# An antibody Fv against 3-dehydroquinate dehydratase

The target was bacterial 3-dehydroquinate dehydratase: MEEIHDALRGAAVPLGLDLAFFQSNHEGALIDRLHARDFDVAIVNAGGLTHTSIALRDALSAVQRPFIEVHLSDPARREPFRHVNYLADIALESIVGQGPRGYELALESIARRFGETHG

The starting antibody Fv: VH: EVQLVQSGAEVKKPGASVKVSCKASGYTFTNDFIHWVRQAPGQGLEWIGGIIPKVNYTKYRQKFQGRVTMTADTSTSTVYMELSSLRSEDTAVYYCARDNPFTTEGYTENFGGVWGQGTLVTVSS VL: DVQVTQSPSSLSASVGDRVTITCRSSQSLQFGIGKTYLSWYLHKPGKAPQLLIYEVSNRASGVPDRFSGSGSGTDFTLTISSLQPEDFATYYCMQDLVLPWTFGQGTKVEIK

A model of the two together, with the target as the first chain:
Amino acid sequence: MEEIHDALRGAAVPLGLDLAFFQSNHEGALIDRLHARDFDVAIVNAGGLTHTSIALRDALSAVQRPFIEVHLSDPARREPFRHVNYLADIALESIVGQGPRGYELALESIARRFGETHG
Amino acid sequence: EVQLVQSGAEVKKPGASVKVSCKASGYTFTNDFIHWVRQAPGQGLEWIGGIIPKVNYTKYRQKFQGRVTMTADTSTSTVYMELSSLRSEDTAVYYCARDNPFTTEGYTENFGGVWGQGTLVTVSS
Amino acid sequence: DVQVTQSPSSLSASVGDRVTITCRSSQSLQFGIGKTYLSWYLHKPGKAPQLLIYEVSNRASGVPDRFSGSGSGTDFTLTISSLQPEDFATYYCMQDLVLPWTFGQGTKVEIK
């Protein structure tokens, strides 16, 4: 995780992106972090909450900030209860089954759409 | 067939506003980033801004900040660009365009790279 | 903003000729060690711009194989291997690494 964070920071700085990282096992903490509304766009890996949390979905929808959904493995190839996805239809993109590379792909998509250059 | 269809030509006086529409058809109007680009007579292509209709996110080129507003109606798969305080140098053909396609292993590719037919906006006194 | 500059601004050629257009960016268009975001468009009067090449060398759907792109870093080339009558148009390079999109000034290709 730390290696991925360092790679993402290194790629983001020349493009004018400021990265913040947040992780919690607590649904309420994730929702509180979103309500701070101190971000322009998010990369979201909600894990199991993707398949169970209407509360997280409502929070993501309510803050009206674009986000890219990331799944390290492909949920469609796993247990049937993972086939319900409460986030995909409101996400800008869903990147699945790429392992940790999924975060780099999400950042690339963000950099191209939201990055700034001073020319 | 994936298409972006724009509203017809407009003639405006300096100081007025113009609102150009861009209707998507042949695909689901989600996860799209729609760009607006113009070409003035004898000039190159110039990016104006863009919108993500799903979340109503907009980004504008700095020179247009304060004069341009982009909006979307996802129920009709239509985006709009409104340019106010028109000047003669705003005379141009205005295009809407989808993001270019990208390649991602294991991800459904975006079938992008489609542009609207263009809308001529003429600003004259 | 990232600047892109095309050369030449115009050229005349005969059907069957090999045509080369170059594009130079003010900074690398490569994202990290990943993909490079340079595209080529064809634009005819009264028509929408048509995407020919994305990510330097990938032909867009339906684009004939006489169109090819190459390059890296800051220097890029569009090649038309055997010019056809329908290839009369203005060609633009464009960077889509970051917003705003920025375009070359265009290269007008005239068919003799």

Every structure and every effect on binding described here was computed by a predictive model, not measured.

## The loops facing the target's C-terminal helix

The first trial combined H:D99W and L:F31R, and was predicted to underperform the starting design, which remained the current lead. (H: and L: mark the sequentially numbered heavy and light chains; target residues have no prefix.) H:Asp99, in CDR-H3, had formed a salt bridge with Arg113, while L:Phe31, in CDR-L1, had lain against Ala11, Leu15, Leu107, Glu108 and Ala111. The variant could not be placed reliably on the target. Losing the charge pair or bringing arginine to a mostly nonpolar patch could each have contributed.

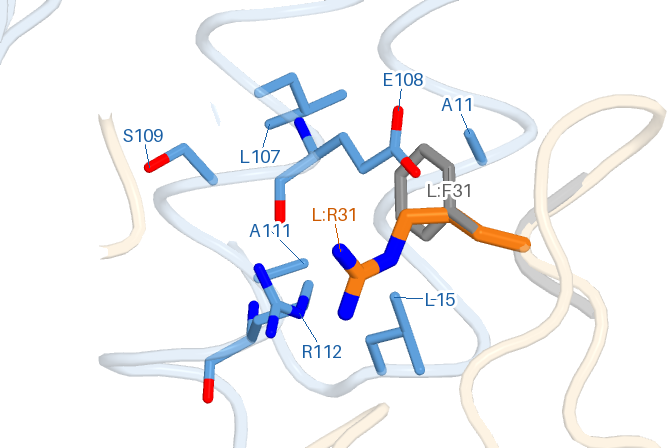
L:F31R, overlaid on the earlier pose near Ala11, Leu15, Leu107 and Ala111, with the old side chain gray, the new one orange and target residues blue. In every panel, a dashed line is a polar contact in that particular model; the description keeps to bonds found in a majority of the models.

With L:K35S, in CDR-L1, the predicted hold on the target tightened, and the variant became the current lead. Lysine and serine alike only grazed Glu108, so the contacts did not explain the gain.

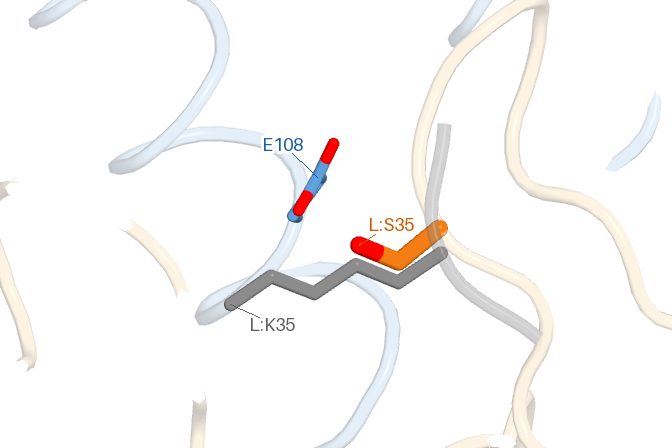
L:K35S beside Glu108.

By the model's reckoning, the CDR-H3 variant with H:T104H and H:E105N bound about as well as the current lead, and it was not kept. Histidine retained threonine's contact with Leu105 and added a hydrogen bond to Glu93. Asparagine hydrogen-bonded to Gln98 and Arg101, where glutamate had merely brushed Gln98. However, the pose shifted and H:Glu109 came close to Glu93, a repulsion that may have offset the new bonds.

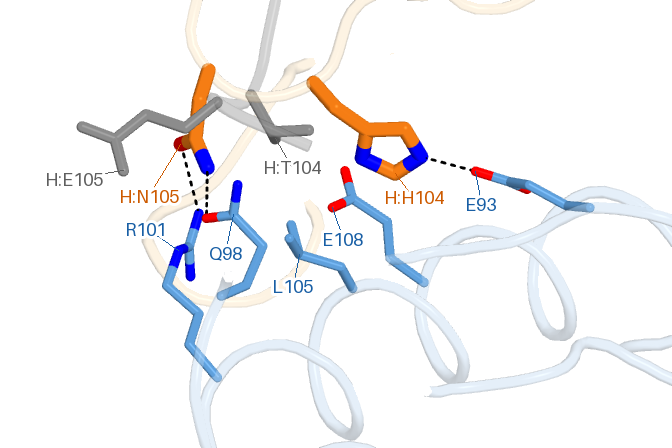
H:T104H and H:E105N among Glu93, Gln98, Arg101 and Leu105.

Together, H:Y107F and L:L99W greatly weakened predicted binding and were dropped. H:Tyr107, in CDR-H3, had made no consistent contact, whereas L:Leu99, in CDR-L3, had rested against Arg113. No dependable pose emerged for the variant. Tryptophan may have been too bulky, but its effect could not be separated from the loss of the tyrosine hydroxyl.

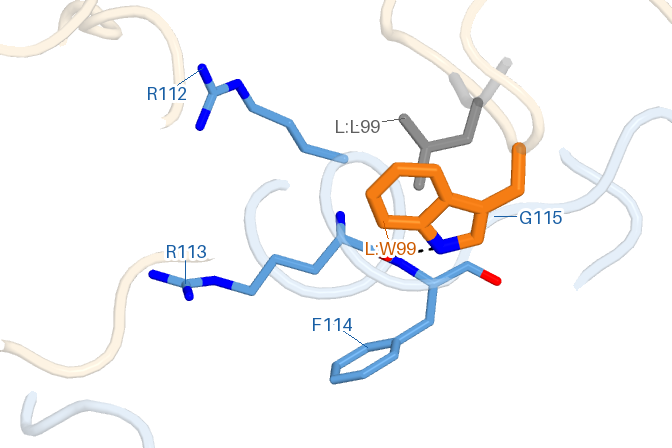
L:L99W with Arg112, Arg113, Phe114 and Gly115.

## The Ala88 to Ile95 stretch and the neighbouring helix

With H:N31K and L:Y37H, predicted binding improved greatly, and both entered the current lead. In CDR-H1, asparagine had scarcely reached Leu92; the longer lysine lay against Ala91 and hydrogen-bonded to the backbone of Ala88 and Ala91, whose carbonyls suit an ammonium group. In CDR-L1, histidine preserved tyrosine's hydrogen bond to Glu108 and leaned on that residue instead of Arg112.

The pose also shifted. H:Lys59 gained a salt bridge with Glu116 and the H:Asn100 backbone bonded to Arg113, while H:Val55 left Pro66 and L:Asp96 lost its backbone bond to Arg112. Neither mutation could be credited alone.

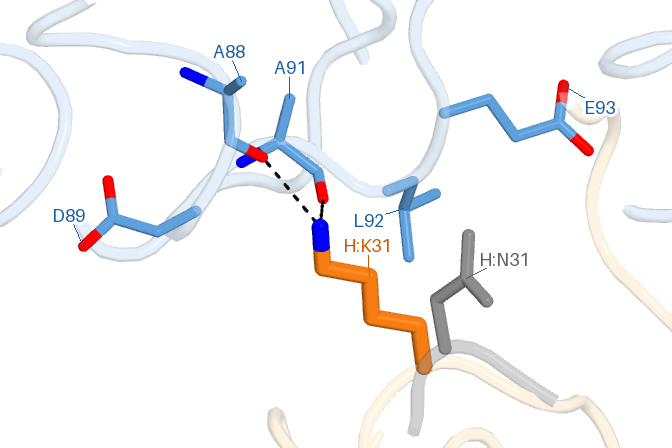
H:N31K with Ala88, Asp89, Ala91 and Leu92.

The modelled interaction of the H:F102L variant roughly kept the strength of the current lead, which retained phenylalanine. Leucine preserved this CDR-H3 position's backbone hydrogen bond to Glu93 and its contact with Ile95, but no longer reached Leu105 or Ser109. A new backbone bond between L:Leu99 and Thr117 may have compensated.

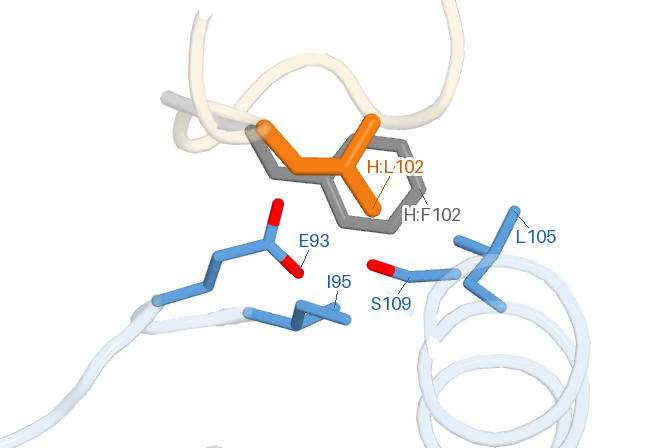
H:F102L among Glu93, Ile95, Leu105 and Ser109.

## The C-terminal tail and the Pro66 loop

The CDR-L3 pair L:D96Q and L:V98L fell far below the current lead in the predictions and was discarded. Neutral glutamine gave up aspartate's salt bridge with Arg112, and L:Leu99 and L:Trp101 also lost their contacts with that arginine. L:Leu98 kept valine's contacts with Gly115, Glu116 and Thr117 and added Leu15. Disruption around Arg112 seemed the likelier cause, although neither mutation was tested separately.

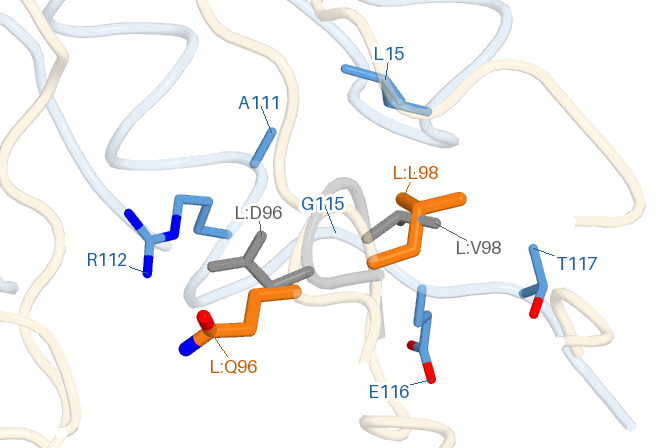
L:D96Q and L:V98L with Leu15, Arg112, Gly115, Glu116 and Thr117.

With H:V55F, in CDR-H2, the binder's computed grip tightened, and the mutation joined the current lead. Valine had been left without a stable partner, whereas phenylalanine reached Arg65 and Pro66. Aromatic rings sit well against proline and arginine, so the larger side chain probably bridged a gap. The backbone bond between L:Leu99 and Thr117 appeared here too.

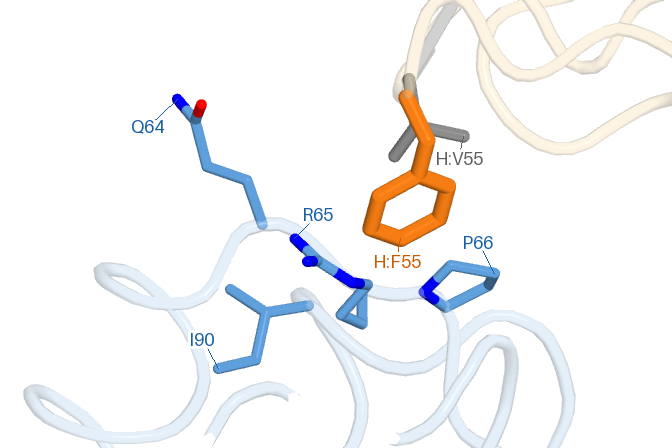
H:V55F with Gln64, Arg65, Pro66 and Ile90.

## CDR-H3 and the light-chain loops

The model judged the variant with H:N100S and H:P101L a weaker binder than the current lead, and it was set aside. Serine kept the backbone hydrogen bond to Arg113, and leucine touched Leu92 as well as proline's partner, Glu93. Yet H:Lys31 lost its packing against Ala91 and Leu92, as did H:Phe102 against Glu93. Replacing proline may have loosened CDR-H3 or crowded its neighbours, though serine could also have played a part.

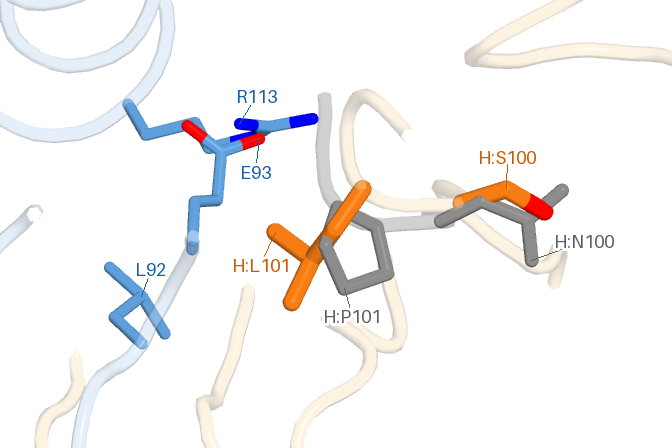
H:N100S and H:P101L with Leu92, Glu93 and Arg113.

Introducing H:F102R and L:L99K weakened predicted binding, and neither was retained. Arginine kept the Glu93 contacts but traded phenylalanine's packing against Glu108, Ser109 and Arg112 for a salt bridge with Glu108. Lysine kept the backbone bonds to Gly115 and Thr117 and bonded to the Arg113 backbone, but lost leucine's packing from Arg112 to Gly115. The new polar contacts apparently did not repay the lost packing, perhaps because charged groups are costly to remove from water.

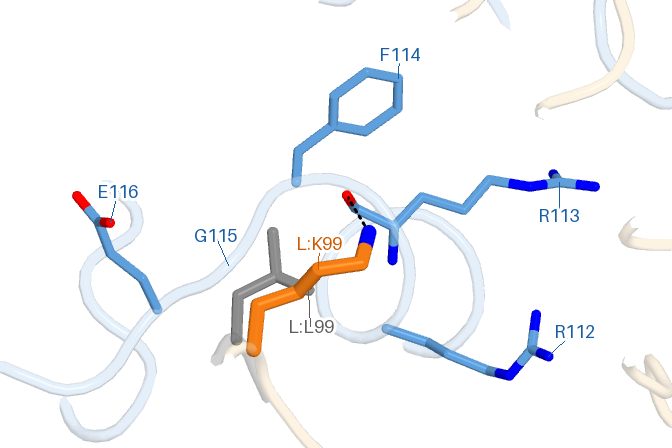
L:L99K alongside Arg112, Arg113, Phe114, Gly115 and Glu116.

With L:I33T, in CDR-L1, predicted binding held about steady, and the current lead was unchanged. Neither side chain engaged the target consistently, which fitted a tolerant position at the edge of the interface.

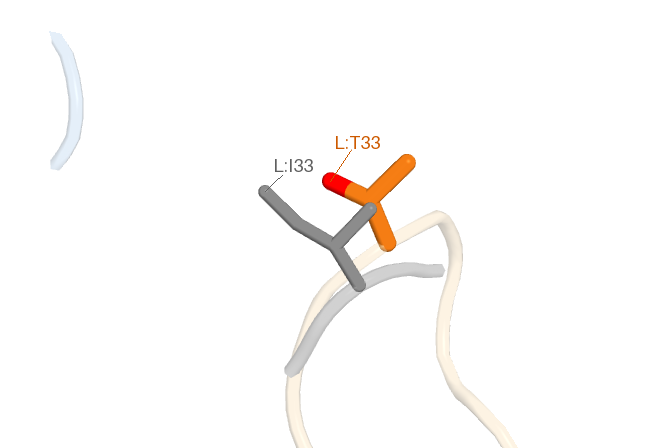
L:I33T, with no target residue near enough to be drawn.

The computed interaction of the L:F31G variant lost much strength against the current lead, so phenylalanine stayed. Its ring had covered Ala11, Leu15, Leu107, Glu108 and Ala111, whereas glycine only skimmed Glu108. The salt bridge from H:Lys59 to Glu116 also disappeared. As a lone mutation, this pointed to the ring as a hydrophobic anchor.

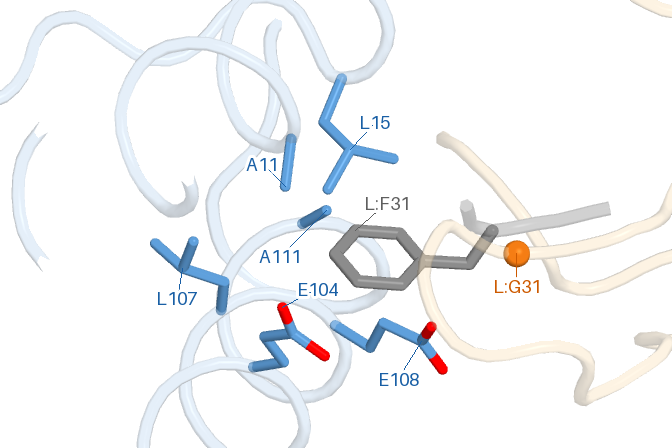
L:F31G with Ala11, Leu15, Leu107, Glu108 and Ala111.

H:N100R roughly matched the current lead in the predictions and was not adopted. Like asparagine, arginine bonded to Arg113 through its backbone, a contact that requires no particular side chain.

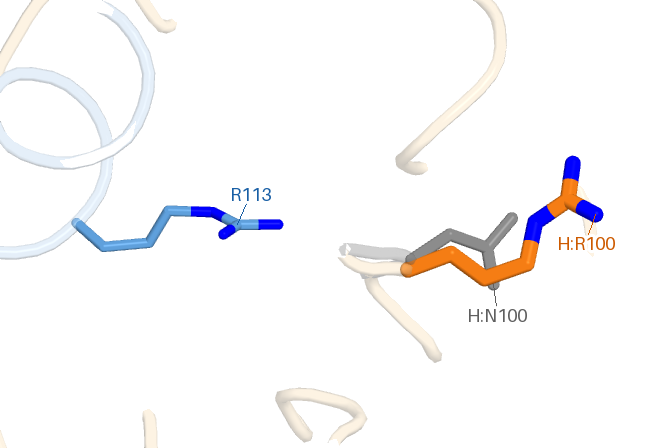
H:N100R beside Arg113.

With H:N100E and L:I33T, the modelled hold on the target tightened, and both passed into the current lead. Glutamate kept the backbone bond to Arg113, and threonine made glancing contact with Glu104. Since L:I33T alone had changed little, glutamate or the combination was probably responsible. A negative charge might suit the neighbourhood of Arg112 and Arg113, but no new salt bridge appeared and arginine had been tolerated here, so the reason remained uncertain.

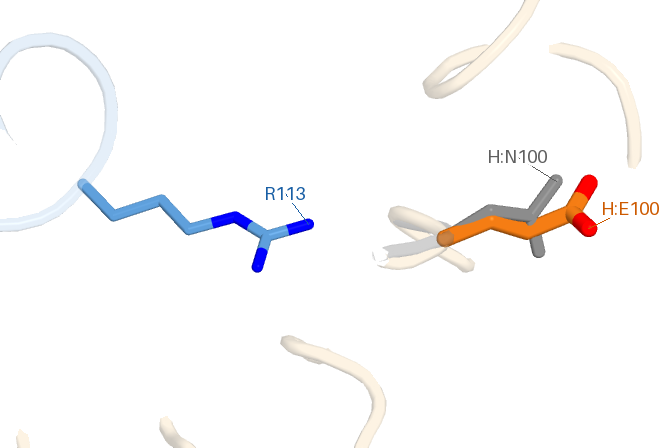
H:N100E beside Arg113.

By the model's estimate, the L:F31Y variant was a far weaker binder than the current lead, and it was rejected. Tyrosine still touched Leu15 and Glu108 and now lay against Glu104, hydrogen-bonding to its backbone, but it lost Ala11, Leu107 and Ala111. The hydroxyl's need for a polar partner probably drew the ring off the nonpolar patch.

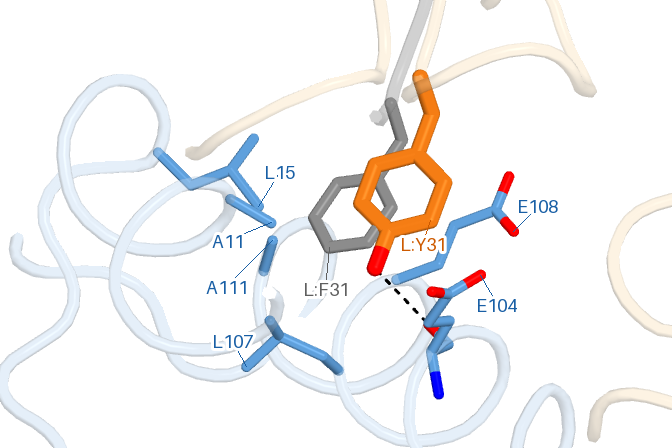
L:F31Y with Ala11, Leu15, Glu104, Leu107, Glu108 and Ala111.

## The interface as a whole

The best design carried H:N31K, H:V55F, H:N100E, L:I33T, L:K35S and L:Y37H. Its interface was modelled with confidence, and it was predicted to bind far better than the start.

Its sequence: VH: EVQLVQSGAEVKKPGASVKVSCKASGYTFTKDFIHWVRQAPGQGLEWIGGIIPKFNYTKYRQKFQGRVTMTADTSTSTVYMELSSLRSEDTAVYYCARDEPFTTEGYTENFGGVWGQGTLVTVSS VL: DVQVTQSPSSLSASVGDRVTITCRSSQSLQFGTGSTHLSWYLHKPGKAPQLLIYEVSNRASGVPDRFSGSGSGTDFTLTISSLQPEDFATYYCMQDLVLPWTFGQGTKVEIK

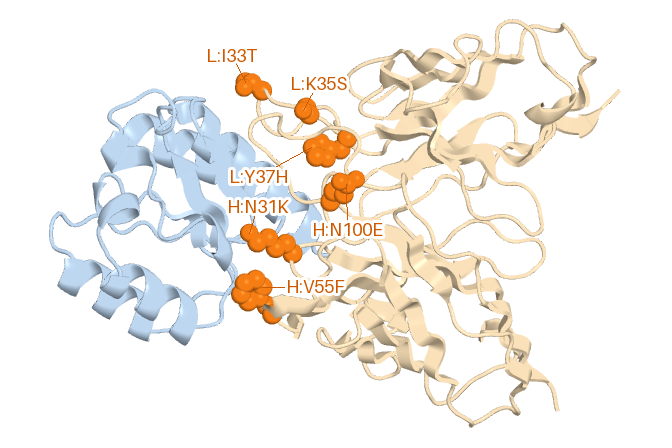
The final complex, with the target pale blue, the binder pale orange and side chains that differ from the start as orange spheres.

The predictions favored phenylalanine at L:31, over the patch formed by Ala11, Leu15, Leu107 and Ala111. They also favored acidic partners for Arg112 and Arg113, supplied by H:Asp99 and L:Asp96, although these were only replaced in paired mutations. Around that core, the preferred designs had leucine at L:99 along the target's tail, proline at H:101, phenylalanine or leucine at H:102, and an aromatic ring at H:55 against Arg65 and Pro66. H:Lys31, bonding to the backbone of Ala88, Asp89 and Ala91, was favored together with L:His37 at Glu108, as was H:Glu100 together with L:Thr33.

The predictions argued against removing the L:31 ring or adding a hydroxyl to it. Less directly, they disfavored neutralizing the acids that met the arginines, placing bulk or charge at L:99, and trading close packing for extra polar bonds.